Editing a nanobody against a bacterial DUF1330 protein

The target was a bacterial DUF1330 domain-containing protein.

Target sequence: MTAYMITYLDVTDQEAFDAYRKAAIPSLEPYRVSSLVVDGRFEVLEGMVRPKSIVILEFESMEHAKQWYESSEYAPAIPMRQQAAESSVILVEGVSDTA

Starting nanobody sequence: EVQLVESGGGLVQPGGSLRLSCAASGRTDSRYSTAWFRQAPGQEREFVAGITPGGDKTLYADSVRGRFTNSRDNSKNTLYLQMNSLRAEDTAVYYCAADLLLFEGGMPESDLWHYWGQGTLVTVSS

Backbone model:
């Protein structure tokens, strides 16, 4: 089952966020990650959620996404992201499997 | 890992036009932020133009705005730079860059880009 990691971001320190990104990007290479949305234009049509930026990554599975998130390559970057941005990170499993 | 190969460089007269191409291979199923940078001898690498992964935001350096057009063909995983009204100061090695998670605000910073091509030389001279 394909999995999607949806991140709502409000970058509060751009230099710190740039440092986070430099650490995080190489950690994704062993995983089959596709970017679906990276700071794309969006409109809030209703509701209370007002993110500044949205990132959506596609992983091969929930398990692969968790392996990356917990990996020795990425895990040290998590506190860097949290220091640089207010963020919510949500991992969700897709429902369709096109064979 | 993405491999980037630039092409289309050459010698052109002032006022002329040239189109650069950047072909991406390897992980072609991902969408990347892409950009062109250039470096003249003895100078720092300079941002030229960038495109977000969806193509919805395009950024240009002031020195090229109105003369250069950055575009991307996602079906071919190819980035293009159409350069018109070329000037002697446009002489440089032009590099293609790509990055998976780079936000628009970071595009001008060359040290934020993860993947780079080898460059293609553009010489503008009479």
């Amino acid at each position: 089952m394909t999995a999607y990691m949806i991140t709502y971001l409000d970058v509060t320190d751009q230099e710190a966020f740039d440092a986070y990104r430099k650490a995080a990007i190489p950690s994704l290479e062993p995983y089959r990650v596709s970017s679906l949305v990276v700071d794309g234009r969006f409109e809030v049509l209703e509701g209370m959620v007002r993110p500044k930026s949205i990132v959506i990554l596609e992983f091969e599975s929930m398990e692969h996404a968790k392996q990356w998130y917990e990996s020795s390559e990425y895990a040290p970057a998590i506190p860097m992201r949290q220091q640089a941005a207010e963020s919510s990170v949500i991992l969700v499993e897709g429902v369709s499997d096109t064979a | 890992e993405v491999q980037l190969v630039e092409s289309g460089g050459g010698l052109v007269q002032p006022g002329g036009s040239l189109r650069l191409s950047c072909a991406a291979s390897g992980r072609t199923d991902s969408r990347y932020s892409t950009a062109w940078f250039r470096q003249a001898p003895g100078q720092e690498r300079e941002f030229v133009a960038g495109i977000t992964p969806g193509g919805d935001k395009t950024l240009y350096a002031d020195s090229v705005r109105g003369r250069f057009t950055n575009s991307r063909d996602n079906s071919k995983n190819t980035l293009y730079l159409q350069m018109n009204s070329l000037r002697a100061e446009d002489t440089a090695v032009y590099y293609c860059a790509a990055d998976l998670l780079l936000f628009e605000g970071g595009m001008p910073e060359s040290d934020l880009w993860h993947y780079w091509g080898q460059g293609t030389l553009v010489t503008v001279s009479s």

Every structure and outcome here came from computed predictions of the interface, and no affinity was measured.

The first trial made the edit F103M in the binder's CDR3, where Phe103 lay against target Leu9, Phe17, Val38, Asp39, Ser53 and Val55. With F103M, predicted binding went down. The variant could not be placed reliably on the target, which suggested that a flexible methionine filled this largely hydrophobic patch less well than a flat ring. The starting design remained the current lead.

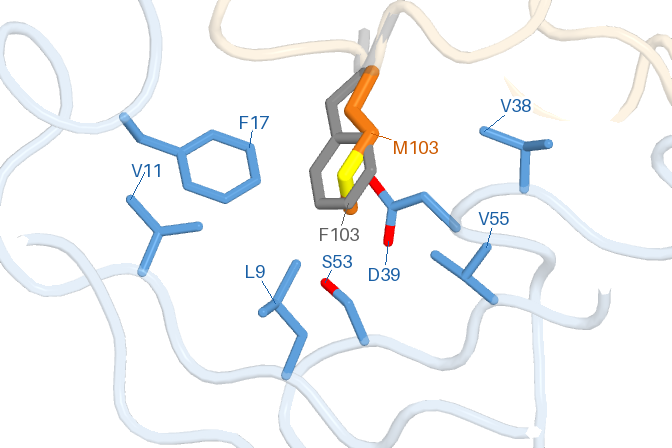
F103M, with the old side chain in gray, the new one in orange, and target residues including Phe17, Val38 and Val55 in blue. Only one of the repeated predictions is pictured each time, with dashes for its possible hydrogen bonds; the text follows the consensus of the predictions, so the two can differ.

The second trial was S30G+D99G. Binder Ser30, in CDR1, hydrogen-bonded to the backbone of target Val33, and Asp99, in CDR3, formed a salt bridge with target Arg21. What the pair did, basically, was leave predicted binding as it was. Neither glycine held a steady contact, but binder Arg31 now touched target Ser35 and binder Lys57 paired with target Asp39, perhaps offsetting the losses. Neither edit was kept.

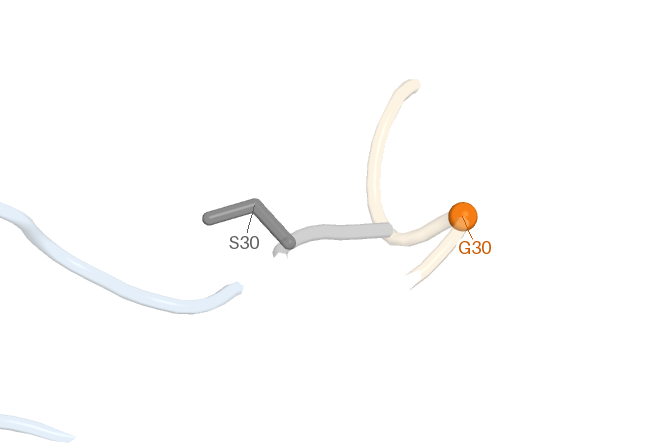
S30G, with no target residue near enough to be drawn.

Next came L112I in CDR3, where binder Leu112 rested on Asp18 and Lys22 of a target helix. Modelled binding, given L112I, dropped, and no dependable pose emerged. Isoleucine is as hydrophobic as leucine but branches closer to the backbone, so shape was the likely problem. The edit was discarded.

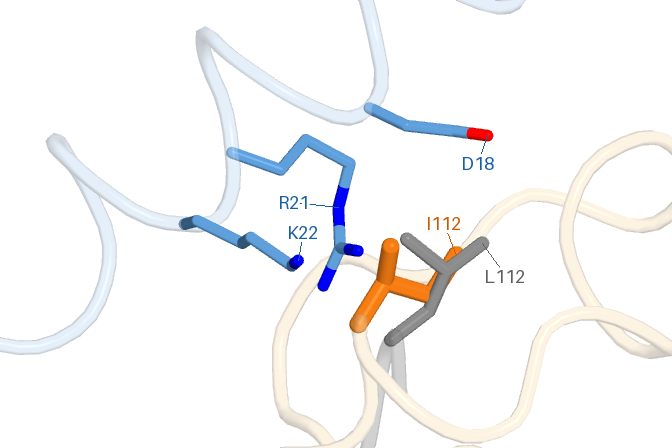
L112I beside target Asp18, Arg21 and Lys22.

S30M replaced the binder serine that bonded to the backbone of target Val33. With S30M swapped in, the binder was predicted to bind much like the current lead. Met30 leaned against Val33, apparently trading a hydrogen bond for a nonpolar contact of similar worth. The serine stayed.

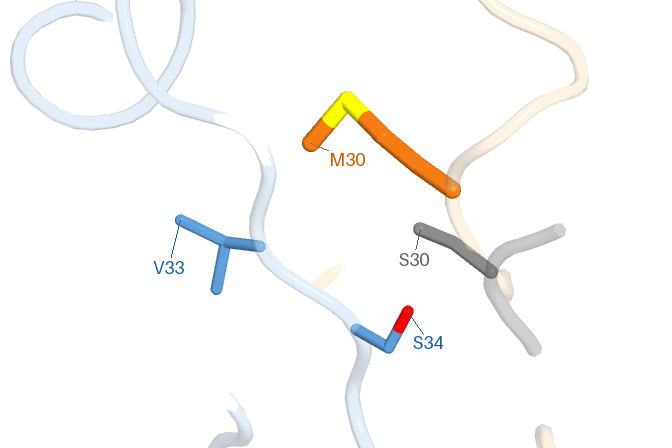
S30M beside target Val33 and Ser34.

L100S+Y115K changed two CDR3 residues. Leu100 touched target Ser35 and formed a backbone hydrogen bond with it, while Tyr115 hydrogen-bonded to target Glu29. For this pair, computed binding went down, and both edits were set aside. There was no trustworthy pose to inspect. Losing nonpolar surface at either position could have been responsible, and the trial did not separate them.

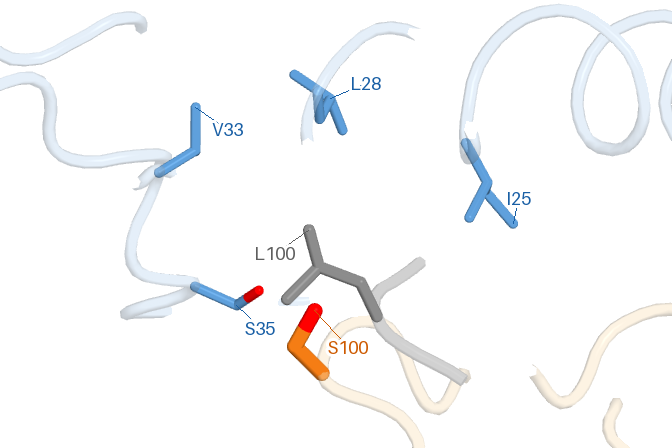
L100S with target Ile25, Leu28, Val33 and Ser35.

R27D reversed a charge in CDR1, where Arg27 lay along target Arg32 and bonded to the backbone of target Val33. What R27D did was reduce predicted binding, leaving the pose uncertain. Aspartate is short and cannot donate hydrogen bonds as arginine does, and it may also have been repelled by nearby target Glu29. Arg27 was retained.

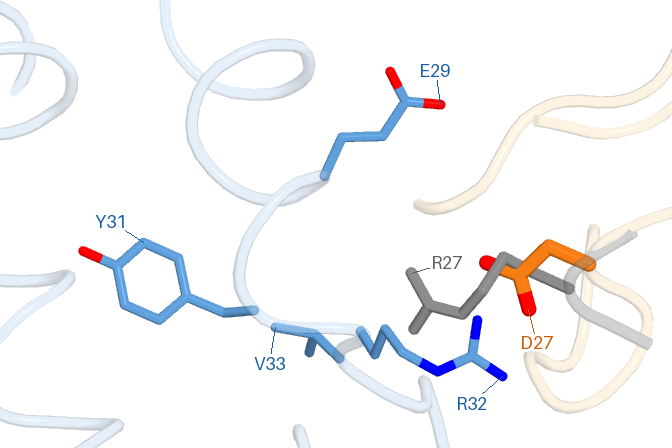
R27D with target Glu29, Tyr31, Arg32 and Val33.

F103L returned to the binder ring that sat among target Phe17, Val38, Val55 and their neighbours. Given F103L, expected binding dropped, with no reliable pose, and the edit was rejected. Since both leucine and methionine fell short, hydrophobicity alone seemed insufficient here. The patch probably favored the size and flatness of phenylalanine.

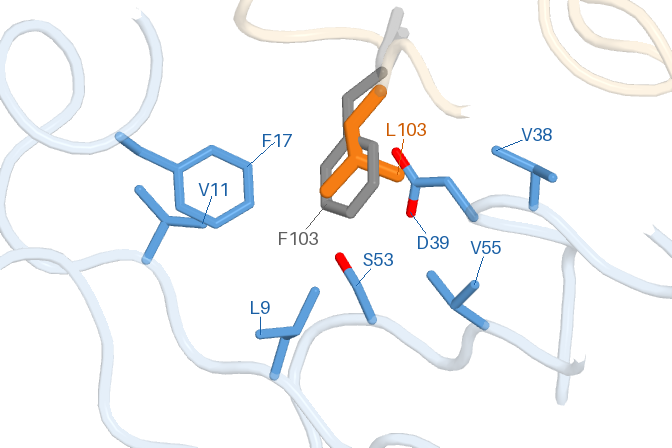
F103L among target residues including Leu9, Phe17, Val38 and Val55.

The eighth trial was P53V+H114Y. In CDR2, Pro53 touched target Val38, and in CDR3, His114 touched target Ile25 and hydrogen-bonded to target Glu29. With both swapped in, the nanobody ended up a stronger predicted binder. Val53 kept the Val38 contact, while Tyr114 spread over target Ile25, Pro26 and Glu29. The larger ring plausibly covered the helix better, although neither edit could be credited alone. This variant became the current lead.

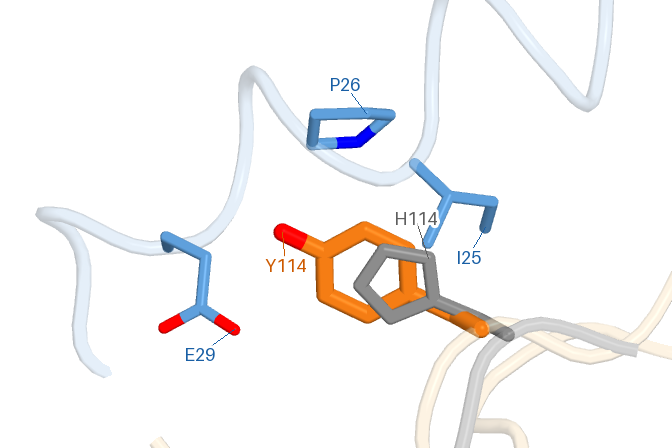
H114Y against target Ile25, Pro26 and Glu29.

L101D+Y114A followed, both in CDR3. Binder Leu101 contacted target Ile25 and Leu57, and binder Tyr114 covered target Ile25, Pro26 and Glu29. Here predicted binding went down sharply, and no credible pose was found. Putting a charge against hydrophobic residues and removing an aromatic ring could each have been costly. The current lead was unchanged.

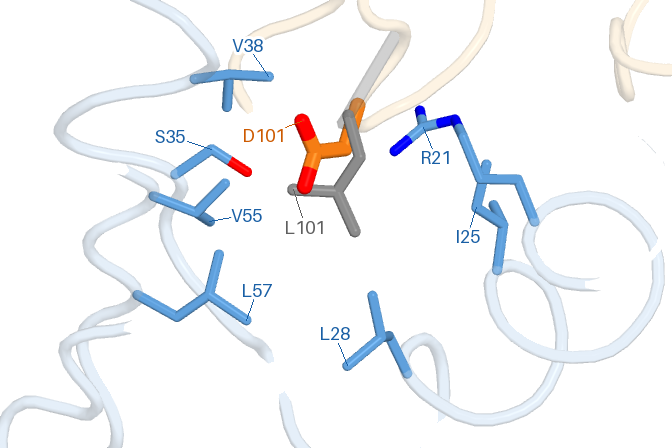
L101D among target residues including Ile25, Leu28 and Leu57.

S30Q altered binder Ser30, which had no consistent target contact in the current lead. Computed binding, given S30Q, stayed about level. Gln30 touched target Val33 and bonded to its backbone, while a few contacts elsewhere slipped away. Together with the glycine and methionine variants, this suggested a tolerant position, where a new hydrogen bond need not bring a net gain. The edit was not carried forward.

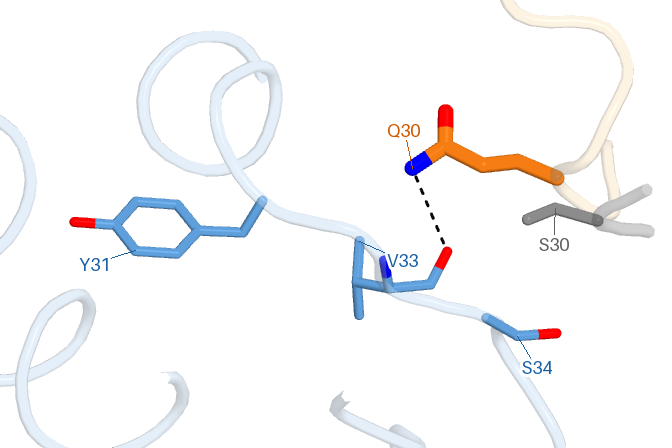
S30Q near target Tyr31, Val33 and Ser34.

L112Y changed binder Leu112, which at this stage touched target Asp18 and made a backbone hydrogen bond with target Arg21. Swapping in L112Y gave a stronger binder in the prediction. Tyr112 preserved both contacts and also reached target Gln14, so its longer, polar-tipped side chain probably suited this polar stretch of helix. The gain came even though binder Asp111 exchanged its salt bridge to target Lys22 for a backbone hydrogen bond. L112Y joined the current lead.

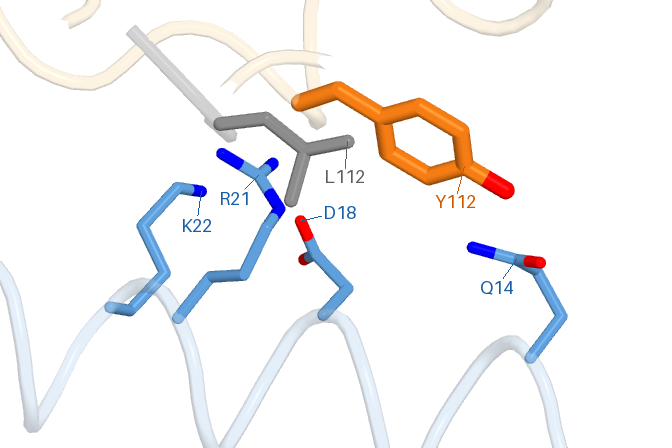
L112Y along target Gln14, Asp18, Arg21 and Lys22.

V53A shortened the CDR2 valine that rested on target Val38. With V53A, modelled binding went down. Ala53 only grazed Val38, and binder Glu1 and Arg27 also lost contacts. Position 53 appeared to need enough nonpolar bulk to reach the target strand, as both proline and valine had. Val53 stayed.

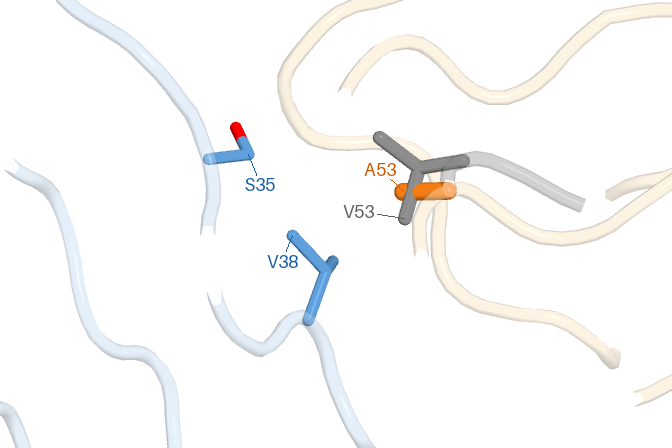
V53A beside target Ser35 and Val38.

L102V+W113L edited two CDR3 residues: Leu102 brushed target Arg21 and Val38, and Trp113 just reached target Lys22. What the pair did was greatly reduce predicted binding, with no settled pose, so it was discarded. Such light contacts did not explain the loss. One or both residues may have supported the shape of the loop itself.

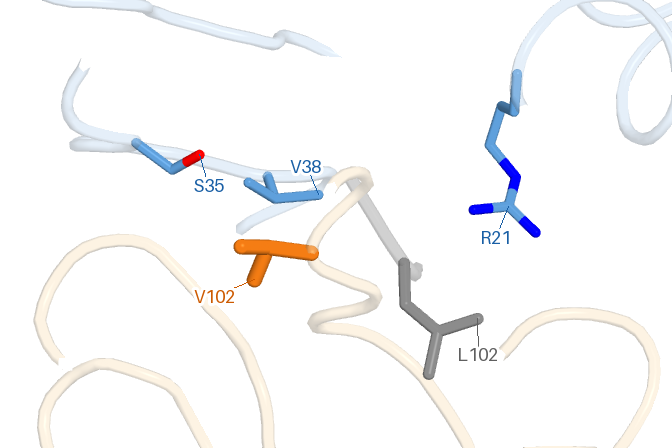
L102V near target Arg21, Ser35 and Val38.

Y112W enlarged the binder tyrosine that lay on target Gln14 and Asp18 and made a backbone bond with target Arg21. Given Y112W, expected binding dropped steeply, and the binder could not be positioned with confidence. Tryptophan may have been too wide, and it lacks tyrosine's hydroxyl. With leucine workable and isoleucine unfavorable, the site seemed to select for shape more than size. Tyr112 was retained.

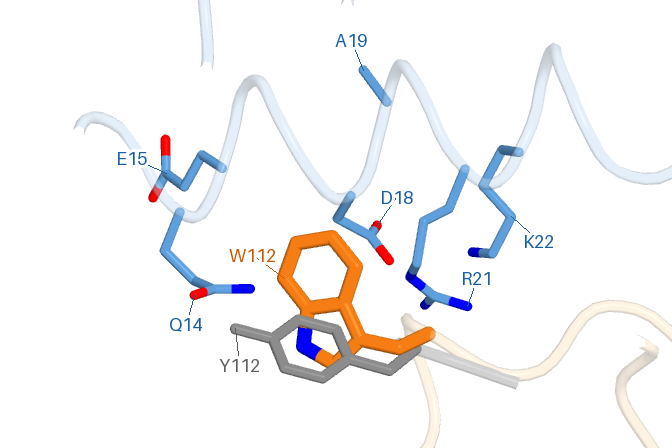
Y112W with target residues including Gln14, Asp18, Arg21 and Lys22.

D99S+Y114G replaced binder Asp99, salt-bridged to target Arg21, and binder Tyr114, now lying across target Lys22, Ile25 and Pro26. With these swapped in, the nanobody ended up a far weaker predicted binder, lacking a reliable pose. Asp99 had been removed earlier without net cost, so suspicion fell on the lost ring, though this trial did not isolate it. Neither edit was kept.

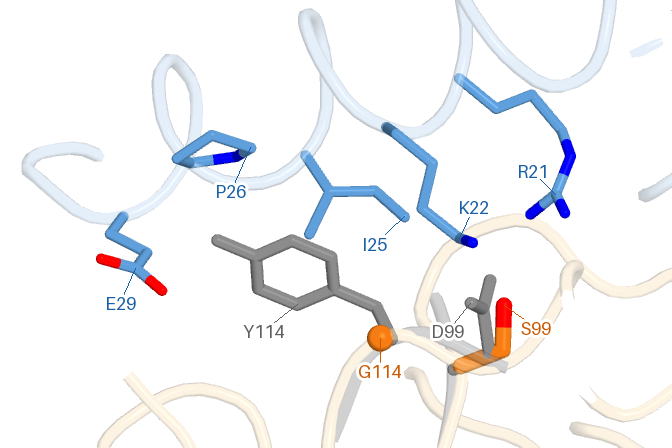
D99S+Y114G with target Arg21, Lys22, Ile25, Pro26 and Glu29.

L100P put proline in place of CDR3 Leu100, whose only steady target contact was then a backbone hydrogen bond with Ser35. With L100P swapped in, the nanobody became a far stronger predicted binder. Pro100 kept that bond and nestled against target Ile25 and Leu28. Its compact ring probably fitted this hydrophobic spot, and its restricted backbone may have steadied the loop. The variant became the current lead.

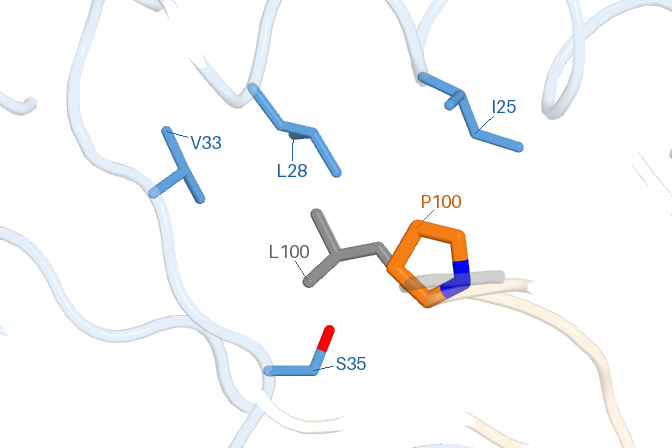
L100P with target Ile25, Leu28, Val33 and Ser35.

R31H changed the CDR1 arginine that hydrogen-bonded to the backbone of target Ser35. With R31H, predicted binding essentially stayed put. His31 bonded to the same backbone, suggesting that arginine's length and charge were not essential there. The edit was not adopted.

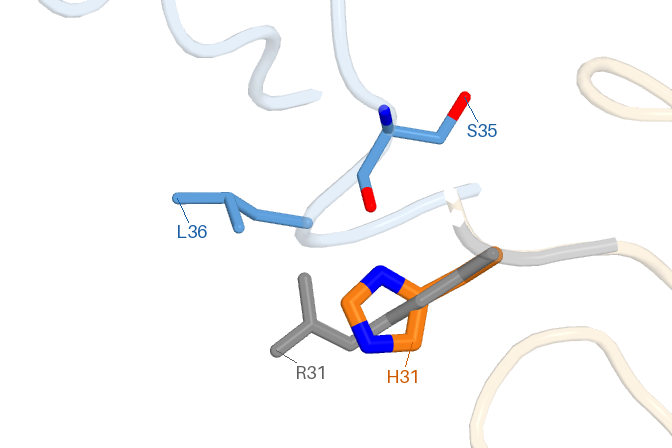
R31H beside target Ser35 and Leu36.

The best design overall carried P53V+L100P+L112Y+H114Y. It was predicted to bind far better than the starting nanobody, with a confidently modelled interface.

Final sequence: EVQLVESGGGLVQPGGSLRLSCAASGRTDSRYSTAWFRQAPGQEREFVAGITVGGDKTLYADSVRGRFTNSRDNSKNTLYLQMNSLRAEDTAVYYCAADPLLFEGGMPESDYWYYWGQGTLVTVSS

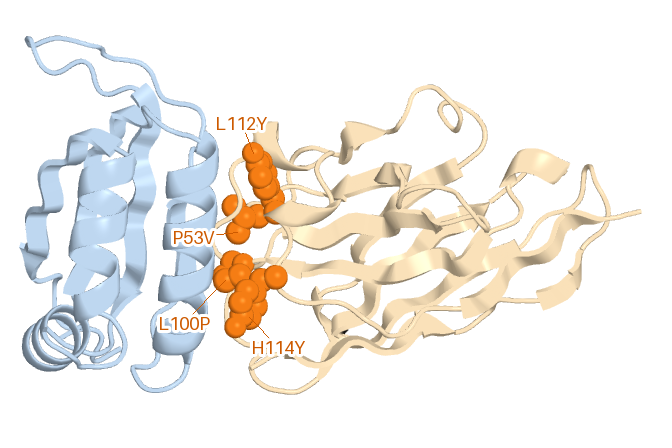
The final complex, with the target in pale blue, the binder in pale orange, and side chains that differ from the start as orange spheres.

Against this target, the predictions favored a binder whose CDR3 carried most of the interface with closely fitted nonpolar and aromatic side chains. They preferred phenylalanine at binder position 103, over target Phe17, Val38 and Val55, and proline at 100 beside leucine at 101, against target Ile25 and Leu28. Tyrosine suited position 112, reaching target Gln14 and Asp18. Tyrosine at 114 covered target Lys22, Ile25 and Pro26, though the evidence for positions 101 and 114 came only from paired edits. Outside CDR3, the predictions favored a valine-sized residue at 53 against target Val38, and arginine at 27 for hydrogen bonds to the target loop around Arg32 and Val33. Binder positions 30 and 31 tolerated the replacements tried.

The changes to avoid, by these predictions, were methionine or leucine at 103, isoleucine or tryptophan at 112, aspartate at 27 and alanine at 53. Paired edits that stripped the ring from 114, put polar residues at 100 or 101, or disturbed the binder's lightly contacting Leu102 and Trp113 were also disfavored.